# Designing an antibody Fv against a Photosystem I iron-sulfur center

Our target was the Photosystem I iron-sulfur center from Planctomycetota.

Target sequence: MNPLGELPVLDVARCTGCGDCVTACPADCLAMGGPRPWLPRPRDCVSCSVCELVCPTDAIRLKSIGG

Starting design: VH: QVQLVQSGAEVKKPGSSVKVSCKASGYIFDYYEISWVRQAPGQGLEYLGYIQPIVNFKNYNDKFKGRVTITADKSTSTAYMELSSLRSEDTAVYYCARSRMNGDYESDEVWGQGTMVTVSS VL: DVVMTQSPLSLPVTLGQPASISCRSSQSRRRSSGRSYFYWFQQRPGQSPRRLIYKVSNRDSGVPDRFSGSGSGTDFTLKISRVEAEDVGVYYCMQRFLLTWTFGQGTKLEIK

Backbone model:
């Protein structure tokens, strides 16, 4: 059970397409779709924020998606 | 409540290794990072590295590359920091801290009580 | 390498007076939405460090509102509006660059 309940959300306008977030993800839940990351396996995310911390332009952030 | 309890003080010879434990209670250990910071007598704080237990993800300060190993045992909710090839400059109080990576809201940080490691001939 | 430089390193203050501590980073983390990965810690004599401020200006729970943080780019400030006896200790700024914590040298606050 993941008590944090947050997923990475992309701001396309800020993203440079570097792929650092995908490479760094320890749960391998992100992938590149052309020049942009996307989340093919959201259930594998553990809300660790590594993707947010490595992003040089603050284009990807952890956000709550529940409701 | 949330607590981090560290192992006791150690006296070590140069060239040996030390392994400090940090036992967590009061929260779900697996999903929060444990960071390690040290403080030499009369000096400031210095980051060593951290671990995300759920995915066994680690990051180390490059200054200590090759000498620091951080691990976690999820079954006992305990994190460990091992420093090898000890020198007198490694004499310090070693702290563990539970913190949260970035997100919408950062959880309050909790620190262990510190473990004095003395390296002397 | 990121270097965090604090000023002053020693800060004697009269009880009830304001105090201000500056911190400069040699390298700025790219900002968005006003967020920065910049933090302030307090260490009272004989105690473990305690985080006071996260992400520039947000107080942790239990931190009195006489503490405030501000800044942007490479320059950050911690202010105490009226110093109390319990505020004695050493204050550290810290910046997270990628995953690494980088601390300033510390500012020792004393009551004169």
């Amino acid at each position: 059970m993941n008590p944090l309940g947050e997923l990475p959300v992309l701001d396309v306008a800020r993203c440079t397409g570097c792929g650092d977030c995908v490479t760094a993800c320890p749960a391998d839940c992100l992938a590149m779709g052309g020049p942009r990351p996307w989340l093919p396996r959201p259930r594998d995310c553990v809300s660790c924020s590594v993707c947010e911390l490595v992003c040089p332009t603050d284009a990807i952030r952890l956000k709550s998606i529940g409701g | 409540q949330v607590q981090l309890v560290q192992s006791g003080a150690e006296v070590k010879k140069p060239g040996s290794s030390v392994k400090v434990s940090c036992k967590a209670s009061g929260y779900i250990f697996d999903y929060y990072e444990i960071s390690w910071v040290r403080q030499a007598p009369g000096q400031g704080l210095e980051y060593l590295g951290y671990i995300q237990p759920i995915v066994n993800f680690k990051n180390y300060n490059d200054k200590f590359k090759g000498r620091v190993t951080i691990t976690a045992d999820k079954s006992t909710s305990t994190a460990y920091m091992e420093l090898s090839s000890l020198r007198s400059e490694d004499t310090a109080v070693y702290y563990c801290a539970r913190s949260r990576m970035n997100g919408d809201y950062e959880s309050d940080e909790v620190w262990g009580q510190g473990t004095m490691v003395t390296v002397s001939s | 390498d990121v270097v965090m430089t604090q000023s002053p390193l020693s800060l004697p203050v009269t009880l009830g007076q304001p105090a201000s501590i500056s911190c400069r980073s040699s390298q700025s983390r790219r900002r968005s939405s006003g967020r920065s990965y910049f933090y302030w810690f307090q260490q009272r004599p004989g105690q473990s460090p305690r985080r006071l401020i996260y992400k520039v200006s947000n107080r942790d729970s239990g931190v009195p509102d006489r503490f405030s943080g501000s800044g942007s780019g490479t320059d950050f400030t911690l202010k105490i509006s009226r110093v109390e006896a319990e505020d004695v200790g050493v204050y550290y700024c810290m910046q997270r660059f990628l995953l690494t914590w980088t601390f300033g040298q510390g500012t020792k606050l004393e009551i004169k």

Every structure and outcome here was computed, so each verdict came from a prediction rather than a measurement.

## VL CDR1 and the CDR3 loops

The first step put tyrosine in place of VL Arg35, numbering sequentially along each chain. Computed binding stayed about level, so the starting design remained our template, the best design so far. The arginine had formed a salt bridge with target Glu52, but it also lay against the like-charged Arg61. Tyrosine rested on target Asp58 and Arg61, perhaps giving up an attraction and a repulsion of similar worth.

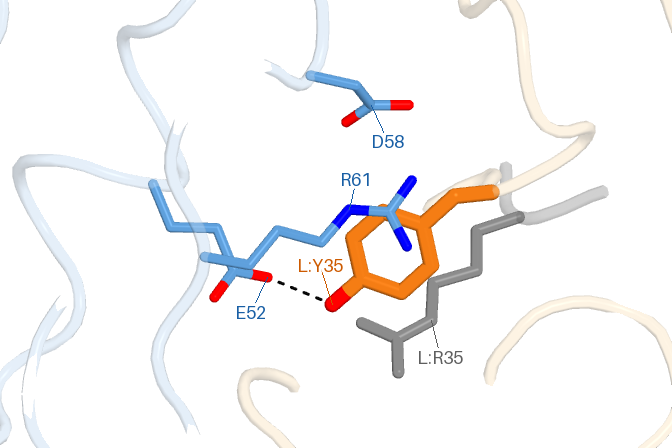
Tyrosine (new side chain, orange) in place of VL Arg35 (old side chain, gray), with target Glu52, Asp58 and Arg61 in blue. In every panel, a dashed line is a polar contact in that particular model; only those that persist from model to model count as bonds in the text.

Next came arginine in place of VH Tyr105, which was favored by the calculation and entered the template. The tyrosine had no steady partner, and the arginine only grazed target Glu6 and Ser64. Elsewhere, VL Arg35 gained a salt bridge to target Asp58, while VH Gln52 lost a hydrogen bond to the target's Cys48 backbone. A positive charge near Glu6 may have helped, though such light contact hardly explained the gain.

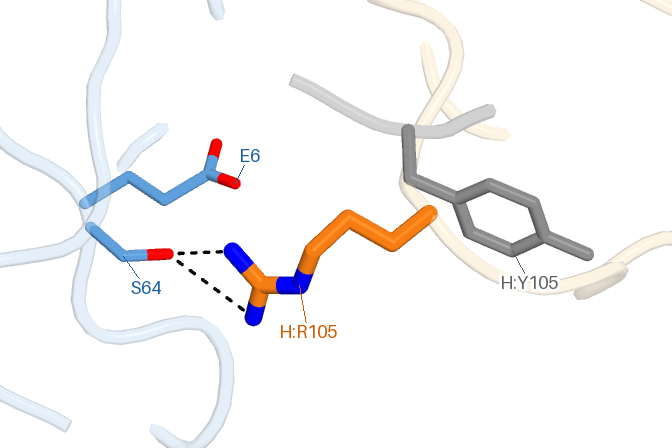
Arginine in place of VH Tyr105, beside target Glu6 and Ser64.

Arginine in place of VH Asn102, together with lysine in place of VL Arg31, gave a poorer predicted binder. The VH change looked attractive: simple contact with target Ser49 became a salt bridge to Glu6 and hydrogen bonds to Ser49 and the Ser47 backbone. But VL Arg31 had made a salt bridge to target Asp58 and a hydrogen bond to the Leu53 backbone, and lysine kept neither. That loss may have outweighed the gain, although we could not separate the mutations.

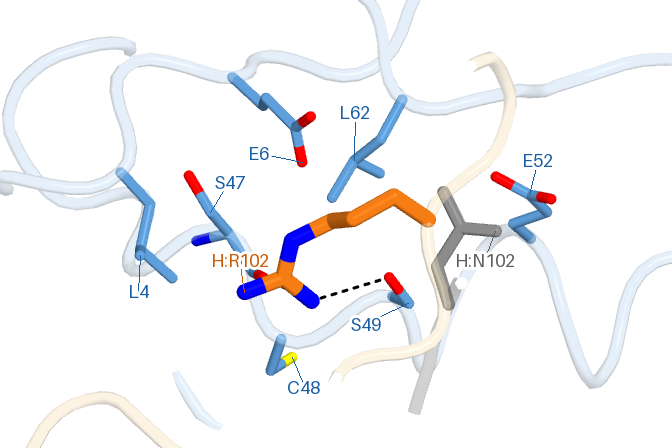
Arginine in place of VH Asn102, among target residues including Glu6, Ser47 and Ser49.

Serine in place of VH Asn102, paired with tyrosine in place of VL Leu98, was predicted to stabilize the complex, and both were carried forward. The serine hydrogen-bonded to target Ser49 and touched Leu53. Where the leucine had only brushed the target, the broader tyrosine ring lay on Val54 and Pro56. VL Arg29 also gained hydrogen bonds to the target backbone at Glu52 and Cys55. Either mutation, or both, could have been responsible.

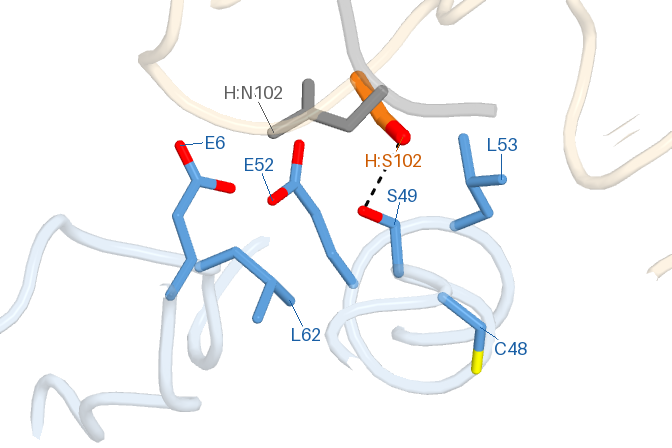
Serine in place of VH Asn102, with target residues including Ser49, Glu52 and Leu53.

With isoleucine in place of VH Tyr32 and leucine in place of VH Asp104, computed binding went down sharply. The isoleucine still reached target Leu4 but no longer Pro3. The aspartate's backbone had hydrogen-bonded to target Glu6, whereas leucine found no lasting contact. VH Arg100, Ser102 and Arg105 lost interactions too, which suggested that much of VH CDR3 had shifted.

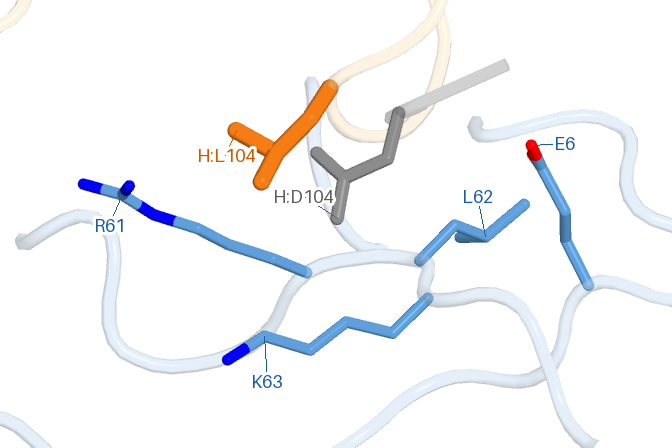
Leucine in place of VH Asp104, near target Glu6, Arg61, Leu62 and Lys63.

## In and around the target's Val50 to Val54 helix

Then came tyrosine in place of VH Phe57 and leucine in place of VL Arg29, a pair strongly disfavored by the calculation. In the template, the phenylalanine covered target Pro26 and Val50, and the arginine donated hydrogen bonds to the target backbone at Glu52, Leu53 and Cys55. A leucine side chain could not supply those bonds, and an added hydroxyl may have suited the nonpolar patch poorly. The variant could not be placed reliably on the target, however, so both ideas remained guesses.

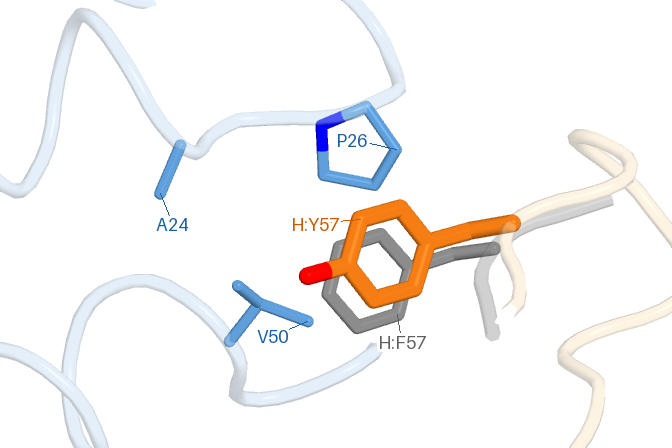
Tyrosine in place of VH Phe57, with target Ala24, Pro26 and Val50.

Tryptophan in place of VL Leu99 made a far poorer predicted binder. The leucine had nestled against target Leu53 and Val54, one aliphatic surface on another. The large indole may simply not have fitted, but the prediction gave no trustworthy arrangement of the complex in which to check.

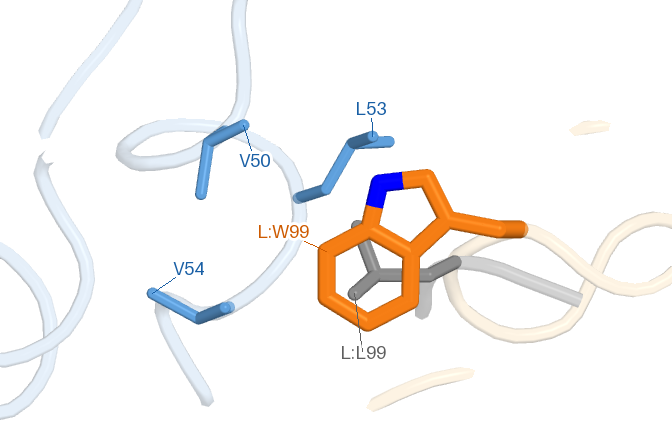
Tryptophan in place of VL Leu99, with target Val50, Leu53 and Val54.

Threonine in place of VL Ser32 left computed binding essentially unchanged and was not kept. The serine had made no consistent contact, and threonine merely skimmed target Arg14 and Thr57. Notice that VL Arg29 lost its hydrogen bonds to target Glu52 and Cys55 at no evident cost, a hint that they were not essential.

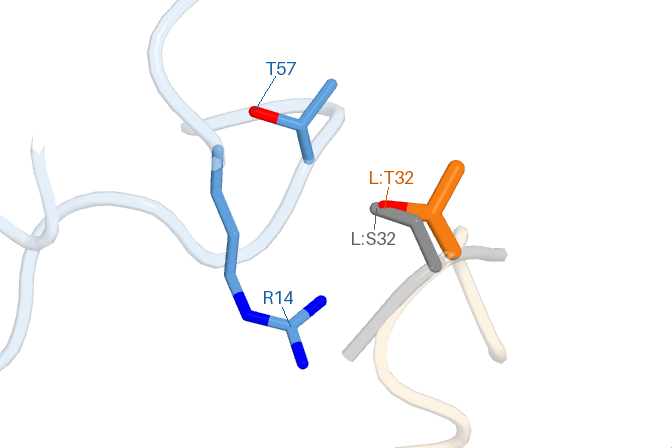
Threonine in place of VL Ser32, near target Arg14 and Thr57.

Isoleucine in place of VH Gly103 was predicted to destabilize the complex severely. The glycine's backbone hydrogen bond to target Glu52 gave way to one with Ser49, and the new side chain pressed on Ser49, Glu52 and Leu53. Other bonds appeared as well, but VH Ile28 and Tyr32 lost hold of target Pro3 and Leu4, and VH Arg100 let go of the target's Ser47 backbone. The added bulk probably made its local contacts by displacing the rest of the binder.

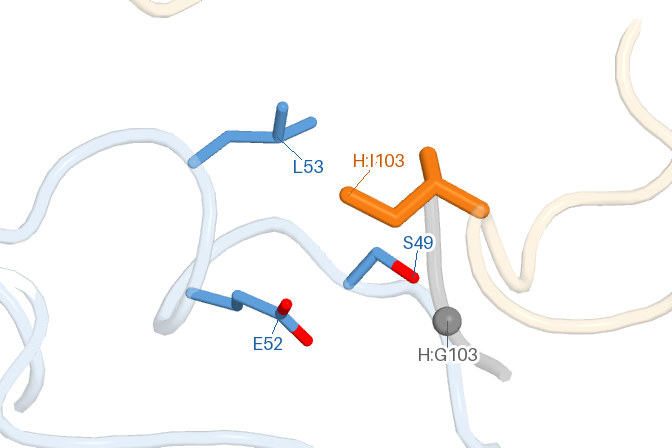
Isoleucine in place of VH Gly103, with the old binder overlaid on the new pose beside target Ser49, Glu52 and Leu53.

Computed binding went down with methionine in place of VL Leu99. The methionine kept contact with target Leu53 but not Val54, and farther away VH Ile28 and Arg100 came off target Pro3 and Leu4. Taken with the tryptophan result, this suggested that being hydrophobic was not enough here, and that leucine's compact, branched shape mattered.

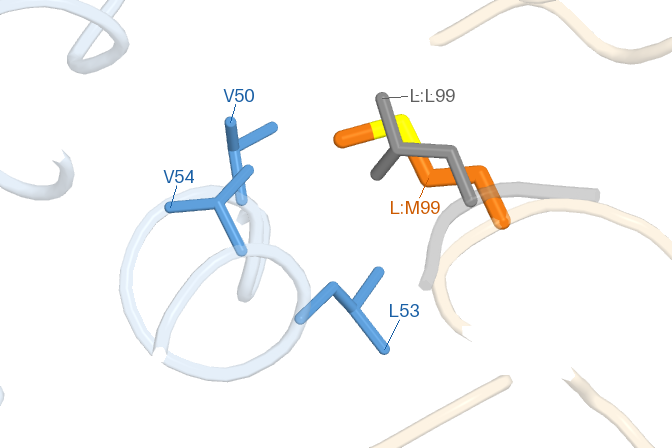
Methionine in place of VL Leu99, facing target Val50, Leu53 and Val54.

## VH CDR2, VH CDR3 and the VL edge

The next step combined isoleucine in place of VH Val55 with leucine in place of VL Tyr98, and the calculation disfavored it. Isoleucine held on to target Pro26 and Val46 but lost Ala27. The restored leucine gave up the ring's seat on target Val54 and Pro56, and VL Arg29 lost its hydrogen bonds to the target backbone. This fitted a useful role for VL Tyr98, though that position was never changed alone.

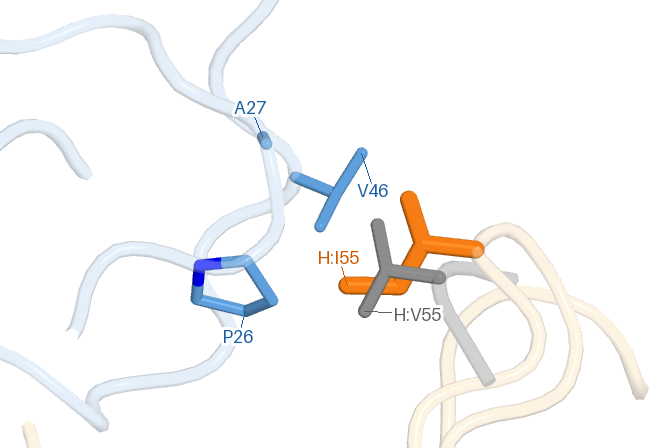
Isoleucine in place of VH Val55, beside target Pro26, Ala27 and Val46.

Methionine in place of VH Asp104 produced a much poorer predicted binder. It leaned on target Lys63, but the backbone hydrogen bond to Glu6 disappeared. VH Arg100 lost its bond to target Ser49, as it had in the earlier leucine variant, and VH Arg105 no longer lay against target Glu6. This time the mutation stood alone. Since the bond lost at this position had come from the main chain, the aspartate may have worked by holding the loop in shape.

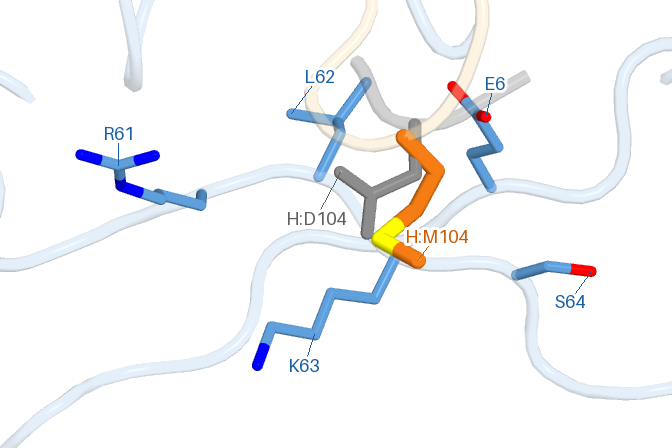
Methionine in place of VH Asp104, with target residues including Glu6, Lys63 and Ser64.

Tyrosine in place of VH Ile54, along with asparagine in place of VH Arg100, was predicted to destabilize the complex greatly. The isoleucine had sat on target Val46. The arginine had touched target Leu4, paired with Glu6, and hydrogen-bonded to Ser49 and the Ser47 backbone. A short, neutral asparagine seemed unlikely to do all that, but with two mutations and no dependable structure, the cause stayed open.

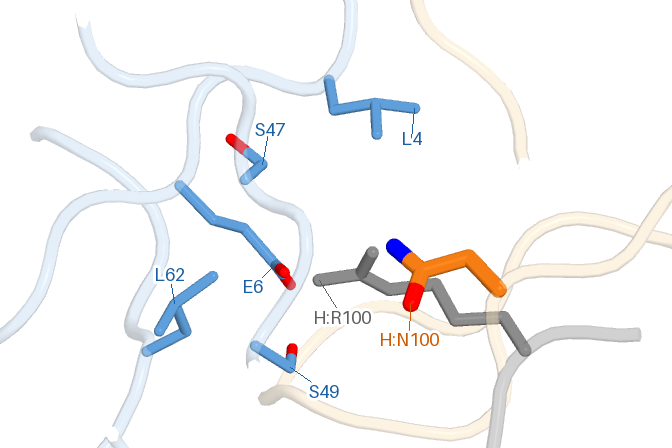
Asparagine in place of VH Arg100, with target residues including Leu4, Glu6, Ser47 and Ser49.

With tyrosine in place of VL Arg30, computed binding went up, and the mutation joined the template. The arginine had lacked a stable partner, whereas the ring spread across target Pro56, Thr57 and Asp58. The backbone of VL Ser33 gained a hydrogen bond to target Arg14, while VL Arg29 lost its bond to target Glu52. The likely benefit was that an idle position now covered target surface.

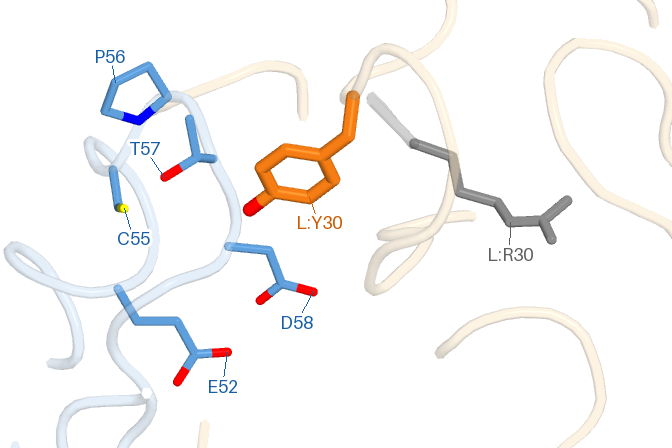
Tyrosine in place of VL Arg30, beside target residues including Pro56, Thr57 and Asp58.

Glutamate in place of VH Phe57 was disfavored by the calculation. It touched the same target residues, Pro26 and Val50, but a carboxylate against nonpolar side chains probably paid a price for shedding water. VH Gln52 and Arg105 also lost hydrogen bonds to the target backbone, at Cys48 and Leu4 respectively.

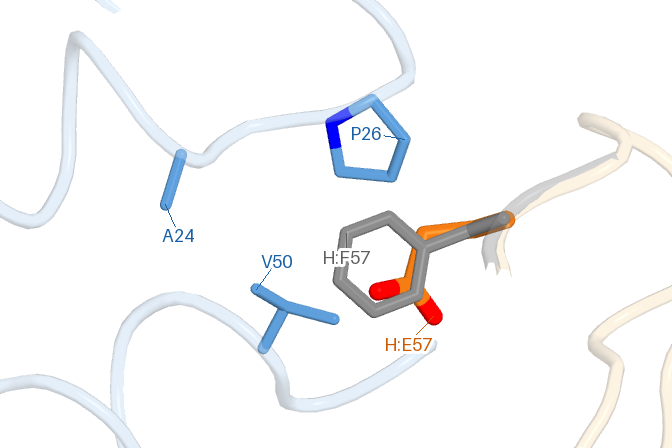
Glutamate in place of VH Phe57, with target Ala24, Pro26 and Val50.

## The interface as a whole

The best design carried serine in place of VH Asn102, arginine in place of VH Tyr105, and tyrosines in place of VL Arg30 and VL Leu98. It was a far better predicted binder than the start, and its interface was modelled with confidence.

Final design: VH: QVQLVQSGAEVKKPGSSVKVSCKASGYIFDYYEISWVRQAPGQGLEYLGYIQPIVNFKNYNDKFKGRVTITADKSTSTAYMELSSLRSEDTAVYYCARSRMSGDRESDEVWGQGTMVTVSS VL: DVVMTQSPLSLPVTLGQPASISCRSSQSRYRSSGRSYFYWFQQRPGQSPRRLIYKVSNRDSGVPDRFSGSGSGTDFTLKISRVEAEDVGVYYCMQRFYLTWTFGQGTKLEIK

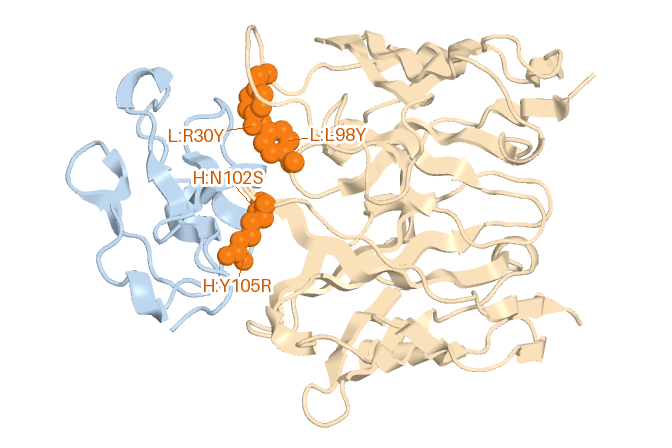
The final complex, with the target in pale blue, the binder in pale orange and side chains that differ from the start as orange spheres.

So what did this target want? The predictions favored closely fitting nonpolar side chains on two patches: VH Ile54, Val55 and Phe57 over target Pro26, Ala27, Val46 and Val50, and VL Leu99 against target Leu53 and Val54. Around target Glu6, they favored arginines at VH 100 and 105 with aspartate at VH 104, in a loop that also carried the small Ser102 and Gly103. Along target Val54 to Asp58, they favored tyrosine at VL 30 and, less certainly, at VL 98.

The calculation argued against bulk at VH 103, hydrophobic replacements at VH 104, negative charge at VH 57, and larger or more flexible side chains at VL 99. Its gains came where the old side chain had made little or no contact, with the well-fitted positions left alone.